# Minibinder mutations against a Leptospira MqsR family toxin

The target is an MqsR family toxin from a type II toxin-antitoxin system of Leptospira.

Target sequence: MAPTYSLEKIKKLIRENKCGMTVSATKDAFEYFTLNQDEAIEEVLDLKKENFKKTMPSKQVVGLFQDVYKKSISGKDAYIKLQISKKGDAVIISFHDYT

Starting minibinder, 68 residues: MISKEEFIKLAEKALGMKLDDFELVWLKPSEVRGKRYIAGKFVNKKTKKELYVKISIDKSSVKAFIFQ

This is the structural model for those sequences.
Amino acid sequence: MAPTYSLEKIKKLIRENKCGMTVSATKDAFEYFTLNQDEAIEEVLDLKKENFKKTMPSKQVVGLFQDVYKKSISGKDAYIKLQISKKGDAVIISFHDYT
Amino acid sequence: MISKEEFIKLAEKALGMKLDDFELVWLKPSEVRGKRYIAGKFVNKKTKKELYVKISIDKSSVKAFIFQ
């Protein structure tokens, strides 16, 4: 089972400052993990392919898929969902507790 | 550990603004990458806009983040 997007391509886009984060993901990252946006993005930069769990279709955009990662942060598992948008930016769609 | 009133005062100082229009919804301790914080959420009573603040337990620093 492989992700839709290369994790290295996601990280390259982040380093090129071509990354965004949804309002809900930004709020959740703070509420569940006490991370601001820069810190949440840093956690994505530390993801490994072993953290990949599944791919699922976007509910908002027909034909786009999103990759789900699981990562332990401060002793709690995080649900991190990533996509590349149609315009080519990395997007952190979800960043909440993994339950 | 700091009181609700103390947290509000530290947040106001760091943000350079009064928080009279905000209600403190929750306040909790947290740890991120080995550094300890007190984190809180405010909601503006009039506009319902949300403000998230974290303040390091380290007495030498106070960090606050406006997040609307």

The target site is largely helical, with Val23, Thr26, Lys27, Phe30 and Glu31 along one stretch and acidic Glu39, Glu43 and Asp46 along another. Loops contribute Thr34, Leu35, Asn36 and Ser74, and a strand contributes Lys71. The binder faces this surface with its strands and loops.

All structures and binding outcomes here are computed, with no experiment behind them. Each mutant is made from the best design so far and compared with it.

## 1. Arg33 to Lys and Ala39 to Ile

In comparison to the starting design, the binder carrying Arg33 to Lys and Ala39 to Ile shows a large predicted loss of affinity. Originally, loop residue Arg33 forms salt bridges with target Glu43 and Asp46, and strand residue Ala39 rests against target Phe30. The mutant cannot be placed reliably, so neither mutation can be singled out.

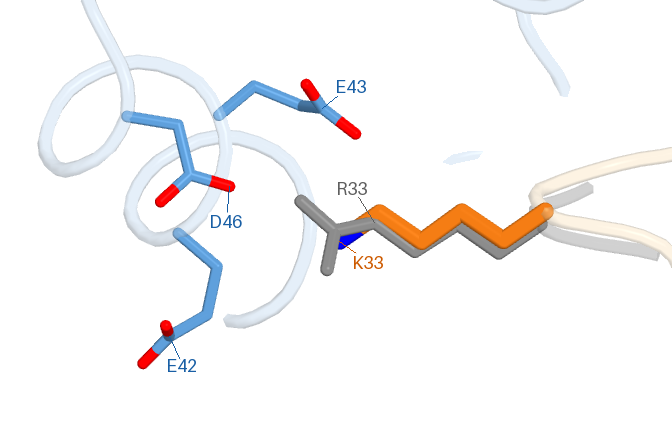
Arg33 to Lys near target Glu42, Glu43 and Asp46, with the old side chain gray, the new one orange and target residues blue. These views use one predicted model apiece and draw its polar contacts as dashes; some don't hold up in repeat predictions, and the text doesn't count them.

## 2. Tyr52 to Trp and Lys54 to Met

Carrying Tyr52 to Trp and Lys54 to Met, the binder forms a far weaker predicted interaction. Tyr52 lies against target Lys27, Phe30 and Glu31, hydrogen bonding to the last. On the same strand, Lys54 touches target Phe30, hydrogen bonds to the Thr34 backbone and pairs with Glu39. The mutant has no dependable pose, perhaps because it gives up both the hydroxyl and the charge.

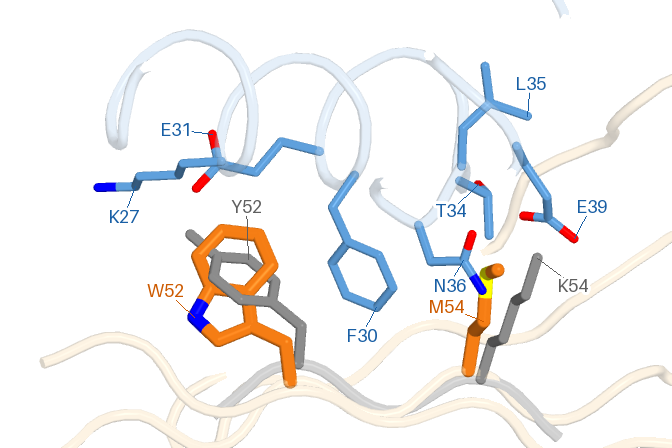
Tyr52 to Trp and Lys54 to Met near target Lys27, Phe30, Glu31, Thr34 and Glu39.

## 3. Glu50 to Arg

Glu50 to Arg is evaluated for its effect on binding, and the predicted call is unfavorable. The glutamate, on a strand, forms a salt bridge with target Lys27, which arginine only grazes. Repulsion between the positive charges is a likely cause.

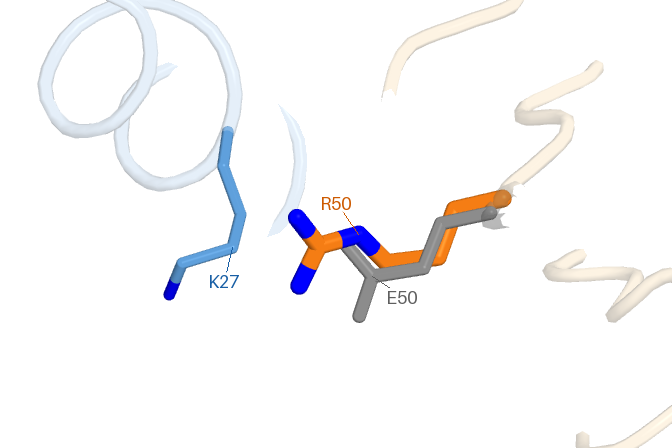
Glu50 to Arg beside target Lys27.

## 4. Lys54 to Gln

Once Lys54 to Gln is made, the binder is expected to grip far more loosely. Glutamine keeps the Phe30 contact and the hydrogen bond to the Thr34 backbone, and also hydrogen bonds to target Asn36 and Glu39. The Glu39 salt bridge and the packing against Thr34 disappear, and neighboring contacts shift. Neutral hydrogen bonds seem a poor substitute for charge here.

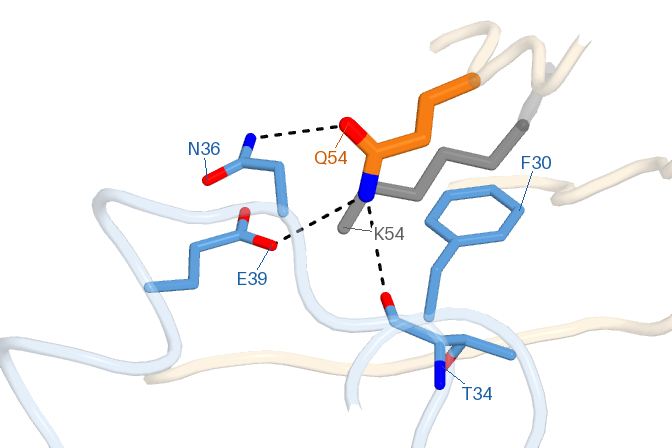
Lys54 to Gln with target Phe30, Thr34, Asn36 and Glu39.

## 5. Ala39 to Leu

My prediction is that Ala39 to Leu greatly weakens binding. Alanine's methyl group meets target Phe30, whereas the leucine mutant finds no convincing placement. There is probably little room against the ring, which could also account for the earlier mutant containing isoleucine.

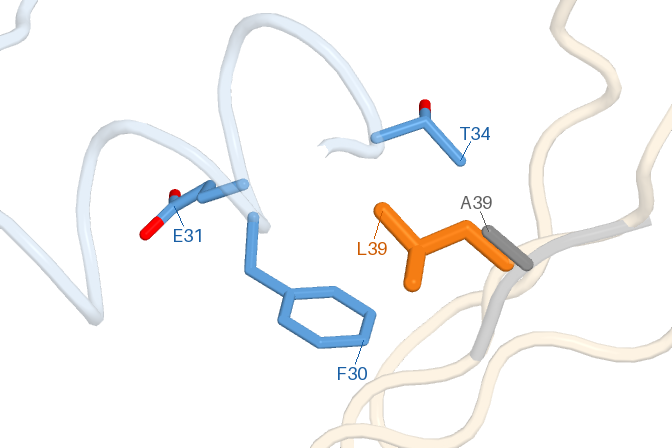
Ala39 to Leu near target Phe30, Glu31 and Thr34.

## 6. Val32 to Tyr and Val53 to Asp

The mutant with Val32 to Tyr and Val53 to Asp is classified as affinity-reducing in the prediction. Strand residue Val32 touches target Thr34 and Leu35; tyrosine keeps Leu35, reaches Glu39 and hydrogen bonds to Glu43. Position 53 only brushes target Phe30 either way. Binder Glu31 loses its backbone hydrogen bond to target Ser74, and binder Lys54 stops packing against Thr34. The bulky ring or the new charge could be responsible.

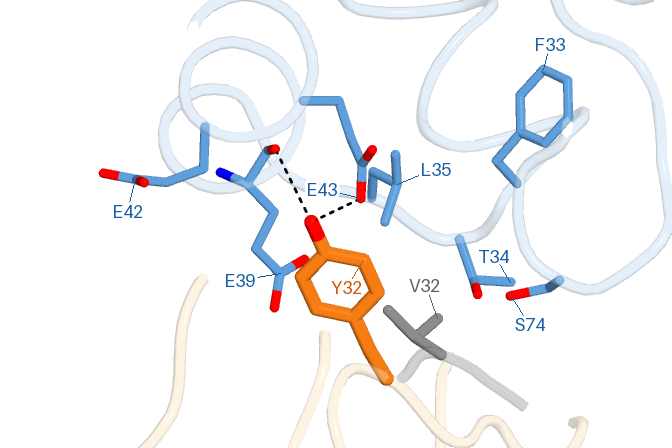
Val32 to Tyr near target Thr34, Leu35, Glu39, Glu43 and Ser74.

## 7. Tyr52 to Arg

In comparison to the best design so far, the binder carrying Tyr52 to Arg shows a large computed loss of affinity. Arginine could in principle pair with target Glu31, but no reliable pose emerges. Together with the tryptophan mutant, this suggests that tyrosine's ring and hydroxyl specifically suit the patch of target Lys27, Phe30 and Glu31.

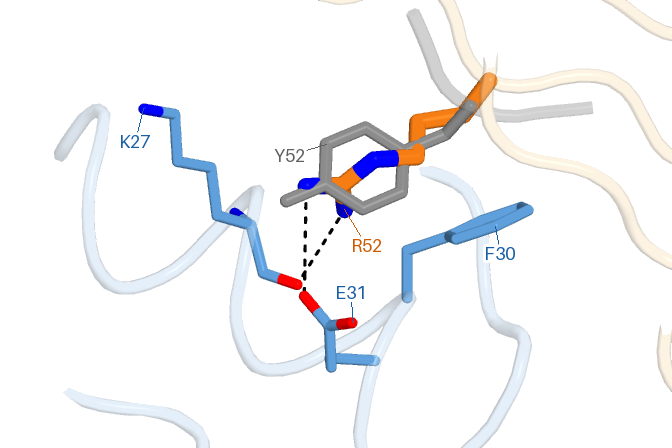
Tyr52 to Arg with target Lys27, Phe30 and Glu31.

## 8. Phe67 to Tyr

Carrying Phe67 to Tyr, the binder forms a weaker modelled interaction. Both rings sit in a loop against target Thr26 and Lys27, so the contacts do not explain the loss. The added hydroxyl gains no hydrogen bond to the target and may be awkward to accommodate.

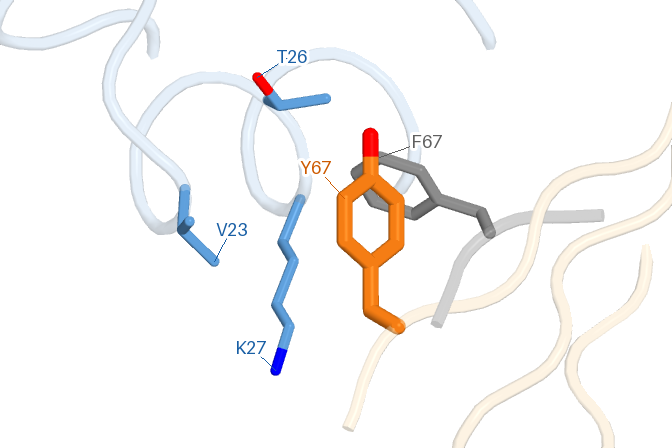
Phe67 to Tyr near target Val23, Thr26 and Lys27, with the old binder overlaid on the new pose.

## 9. Lys41 to Arg

For Lys41 to Arg, the predicted effect on binding is strongly unfavorable. The lysine reaches from a strand to form a salt bridge with target Glu31, while the mutant's placement is uncertain. Since the charge is retained, arginine's broader tip may be the obstacle.

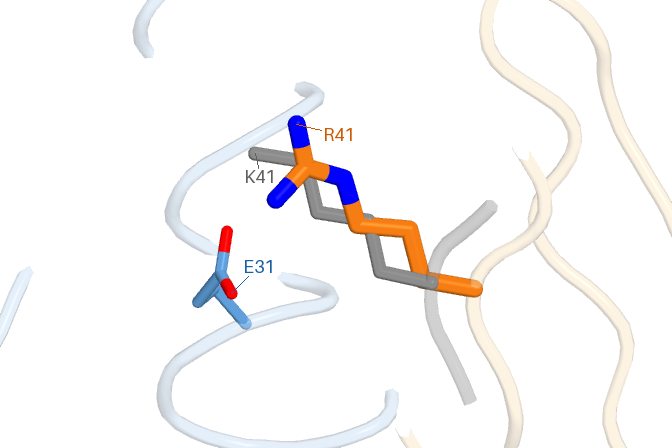
Lys41 to Arg beside target Glu31.

## 10. Lys28 to Arg and Phe67 to Leu

Once Lys28 to Arg and Phe67 to Leu are made, the binder is expected to grip far more tightly. On the first strand, Arg28 keeps lysine's hydrogen bond to the target Glu31 backbone. Leu67 retains target Thr26 and Lys27 and adds Val23. Elsewhere, binder Val32 leaves target Leu35, and binder Lys41 nears the like-charged target Lys27.

Branched leucine may fit this helical surface better than a flat ring, but the credit belongs to the pair. Both mutations are carried forward in the new best design so far.

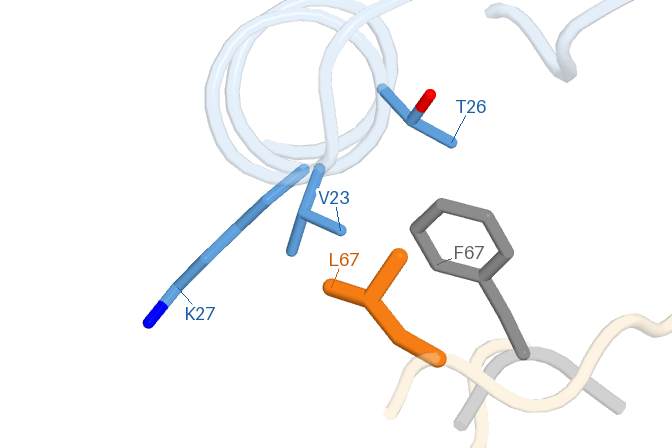
Phe67 to Leu against target Val23, Thr26 and Lys27.

## 11. Ser30 to Thr and Arg33 to Asn

My prediction is that Ser30 to Thr with Arg33 to Asn greatly weakens binding. On the first strand, threonine preserves serine's packing and hydrogen bond with target Thr34. Asn33 keeps a backbone hydrogen bond to target Ser74 but loses arginine's salt bridge to Glu43. That is the likelier cause, although this mutant does not isolate it.

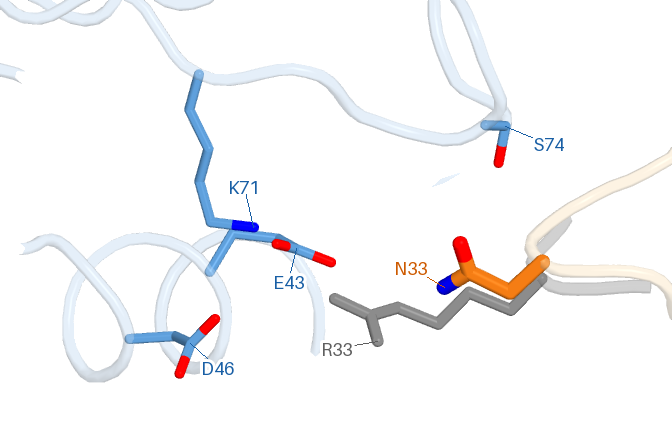
Arg33 to Asn near target Glu43, Asp46, Lys71 and Ser74.

## 12. Trp26 to Lys and Val53 to Met

The mutant with Trp26 to Lys and Val53 to Met is classified as strongly affinity-reducing in the prediction. Strand residue Trp26 leans on target Phe30, while lysine holds no lasting contact. Methionine, like valine, only skims Phe30. Binder Arg28 gains a hydrogen bond to target Thr34, and binder Glu50 loses its salt bridge to Lys27. Lost aromatic packing or extra bulk at position 53 may contribute.

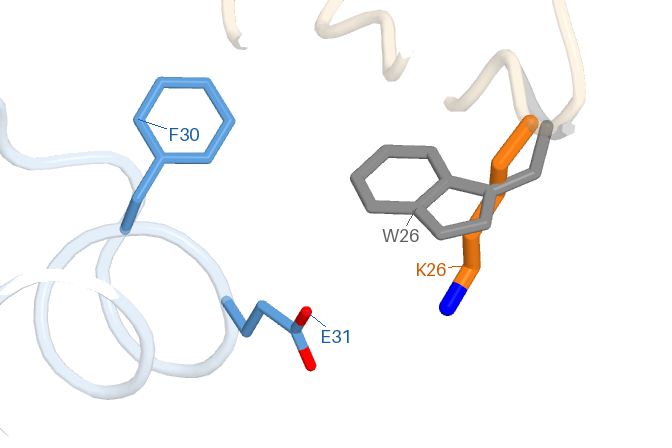
Trp26 to Lys near target Phe30 and Glu31.

## 13. Glu50 to Leu

In comparison to the best design so far, the binder carrying Glu50 to Leu shows essentially no change in predicted affinity. Leucine trades the salt bridge with target Lys27 for packing against it. The bridge therefore looks replaceable, and arginine's earlier penalty more plausibly reflects its positive charge. Glu50 is kept.

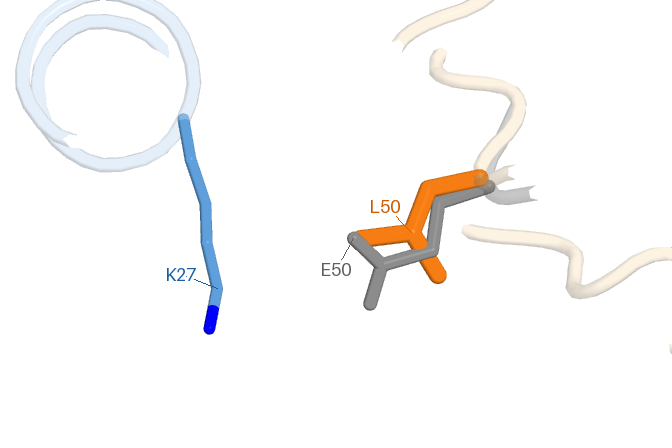
Glu50 to Leu beside target Lys27.

## 14. Glu31 to Ala and Phe65 to Pro

Carrying Glu31 to Ala and Phe65 to Pro, the binder forms a far weaker computed interaction. Binder Glu31 hardly reaches target Ser74, whereas Phe65 lies against target Thr26, Phe30 and Asn36. The mutant has no trustworthy pose. Proline is the likelier problem, since it removes the aromatic ring and can disrupt the strand, but neither mutation is tested alone.

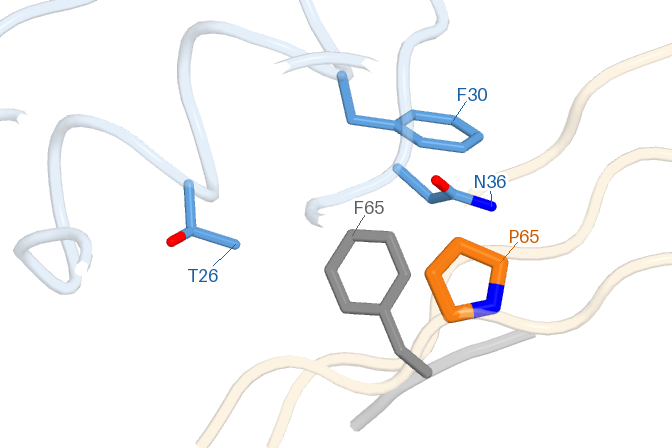
Phe65 to Pro near target Thr26, Phe30 and Asn36.

## 15. Arg33 to Ala

Evaluated alone, Arg33 to Ala receives a strongly unfavorable binding prediction. The backbone hydrogen bond to target Ser74 survives, but the Glu43 salt bridge is gone. This echoes the asparagine mutant and suggests that arginine's side chain anchors the loop to the acidic patch.

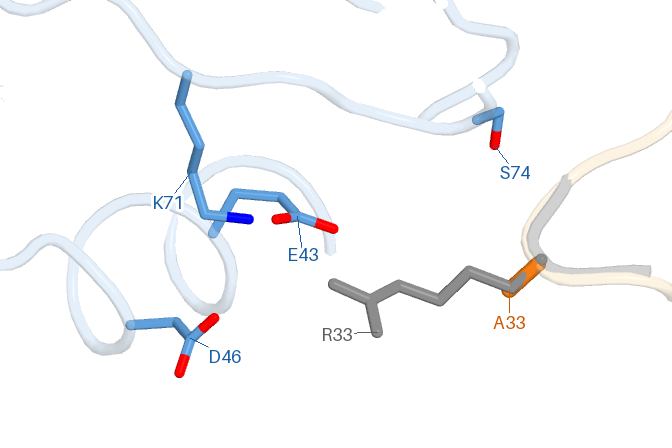
Arg33 to Ala near target Glu43, Asp46, Lys71 and Ser74.

## 16. Val53 to Ala

Once Val53 to Ala is made, the binder is expected to grip more tightly. Both residues make only marginal contact with target Phe30, so the contacts leave the gain unexplained. A smaller side chain may let the strand bearing Tyr52 and Lys54 settle better. The mutation is carried forward in the new best design so far.

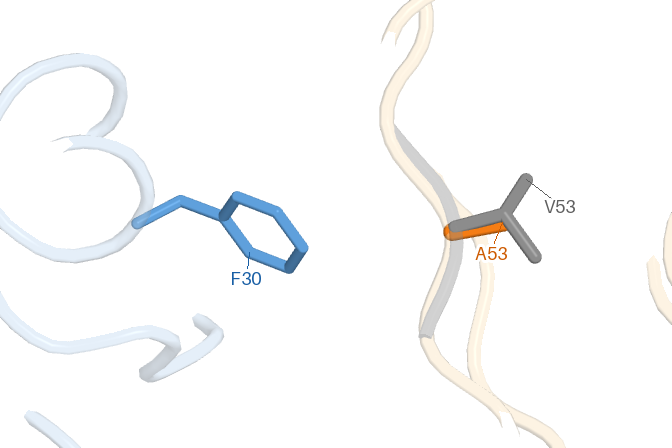
Val53 to Ala near target Phe30.

## 17. Gln68 to Asn

My prediction is that Gln68 to Asn leaves binding about unchanged. This terminal residue scarcely meets target Val23 in either form, so shortening it probably matters little. Gln68 stays.

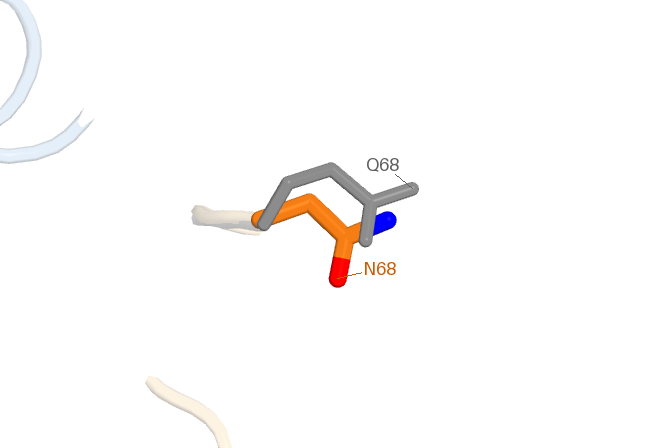
Gln68 to Asn, with no target residue close enough to be drawn.

## The best design and what the target wants

The best design overall combines Lys28 to Arg, Val53 to Ala and Phe67 to Leu. Its modelled interface is confident, and it is predicted to bind far better than the starting design.

Final sequence: MISKEEFIKLAEKALGMKLDDFELVWLRPSEVRGKRYIAGKFVNKKTKKELYAKISIDKSSVKAFILQ

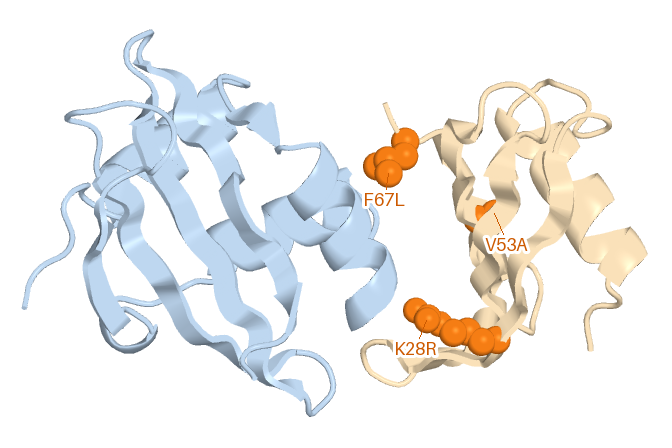
The final complex, with the target pale blue, the binder pale orange and side chains that differ from the start as orange spheres.

The predictions favor a close fit around target Phe30, made by small Ala39, aromatic Tyr52 and Phe65, and the long side chain of Lys54. Around it, they favor positive binder residues facing target acids: Arg33 with Glu43 and Asp46, Lys41 with Glu31, and Lys54 with Glu39. Binder Ser30 and Val32 meet target Thr34. Leu67 against target Val23, Thr26 and Lys27 is favored together with Arg28, and alanine is preferred at position 53. Position 50 accepts glutamate or leucine opposite target Lys27.

The predictions argue against bulk at binder position 39, positive charge at 50, tyrosine at 67, neutral replacements at 33 or 54, and replacing Tyr52. Even a conservative swap of Lys41 for arginine is disfavored, so shape appears to matter alongside charge.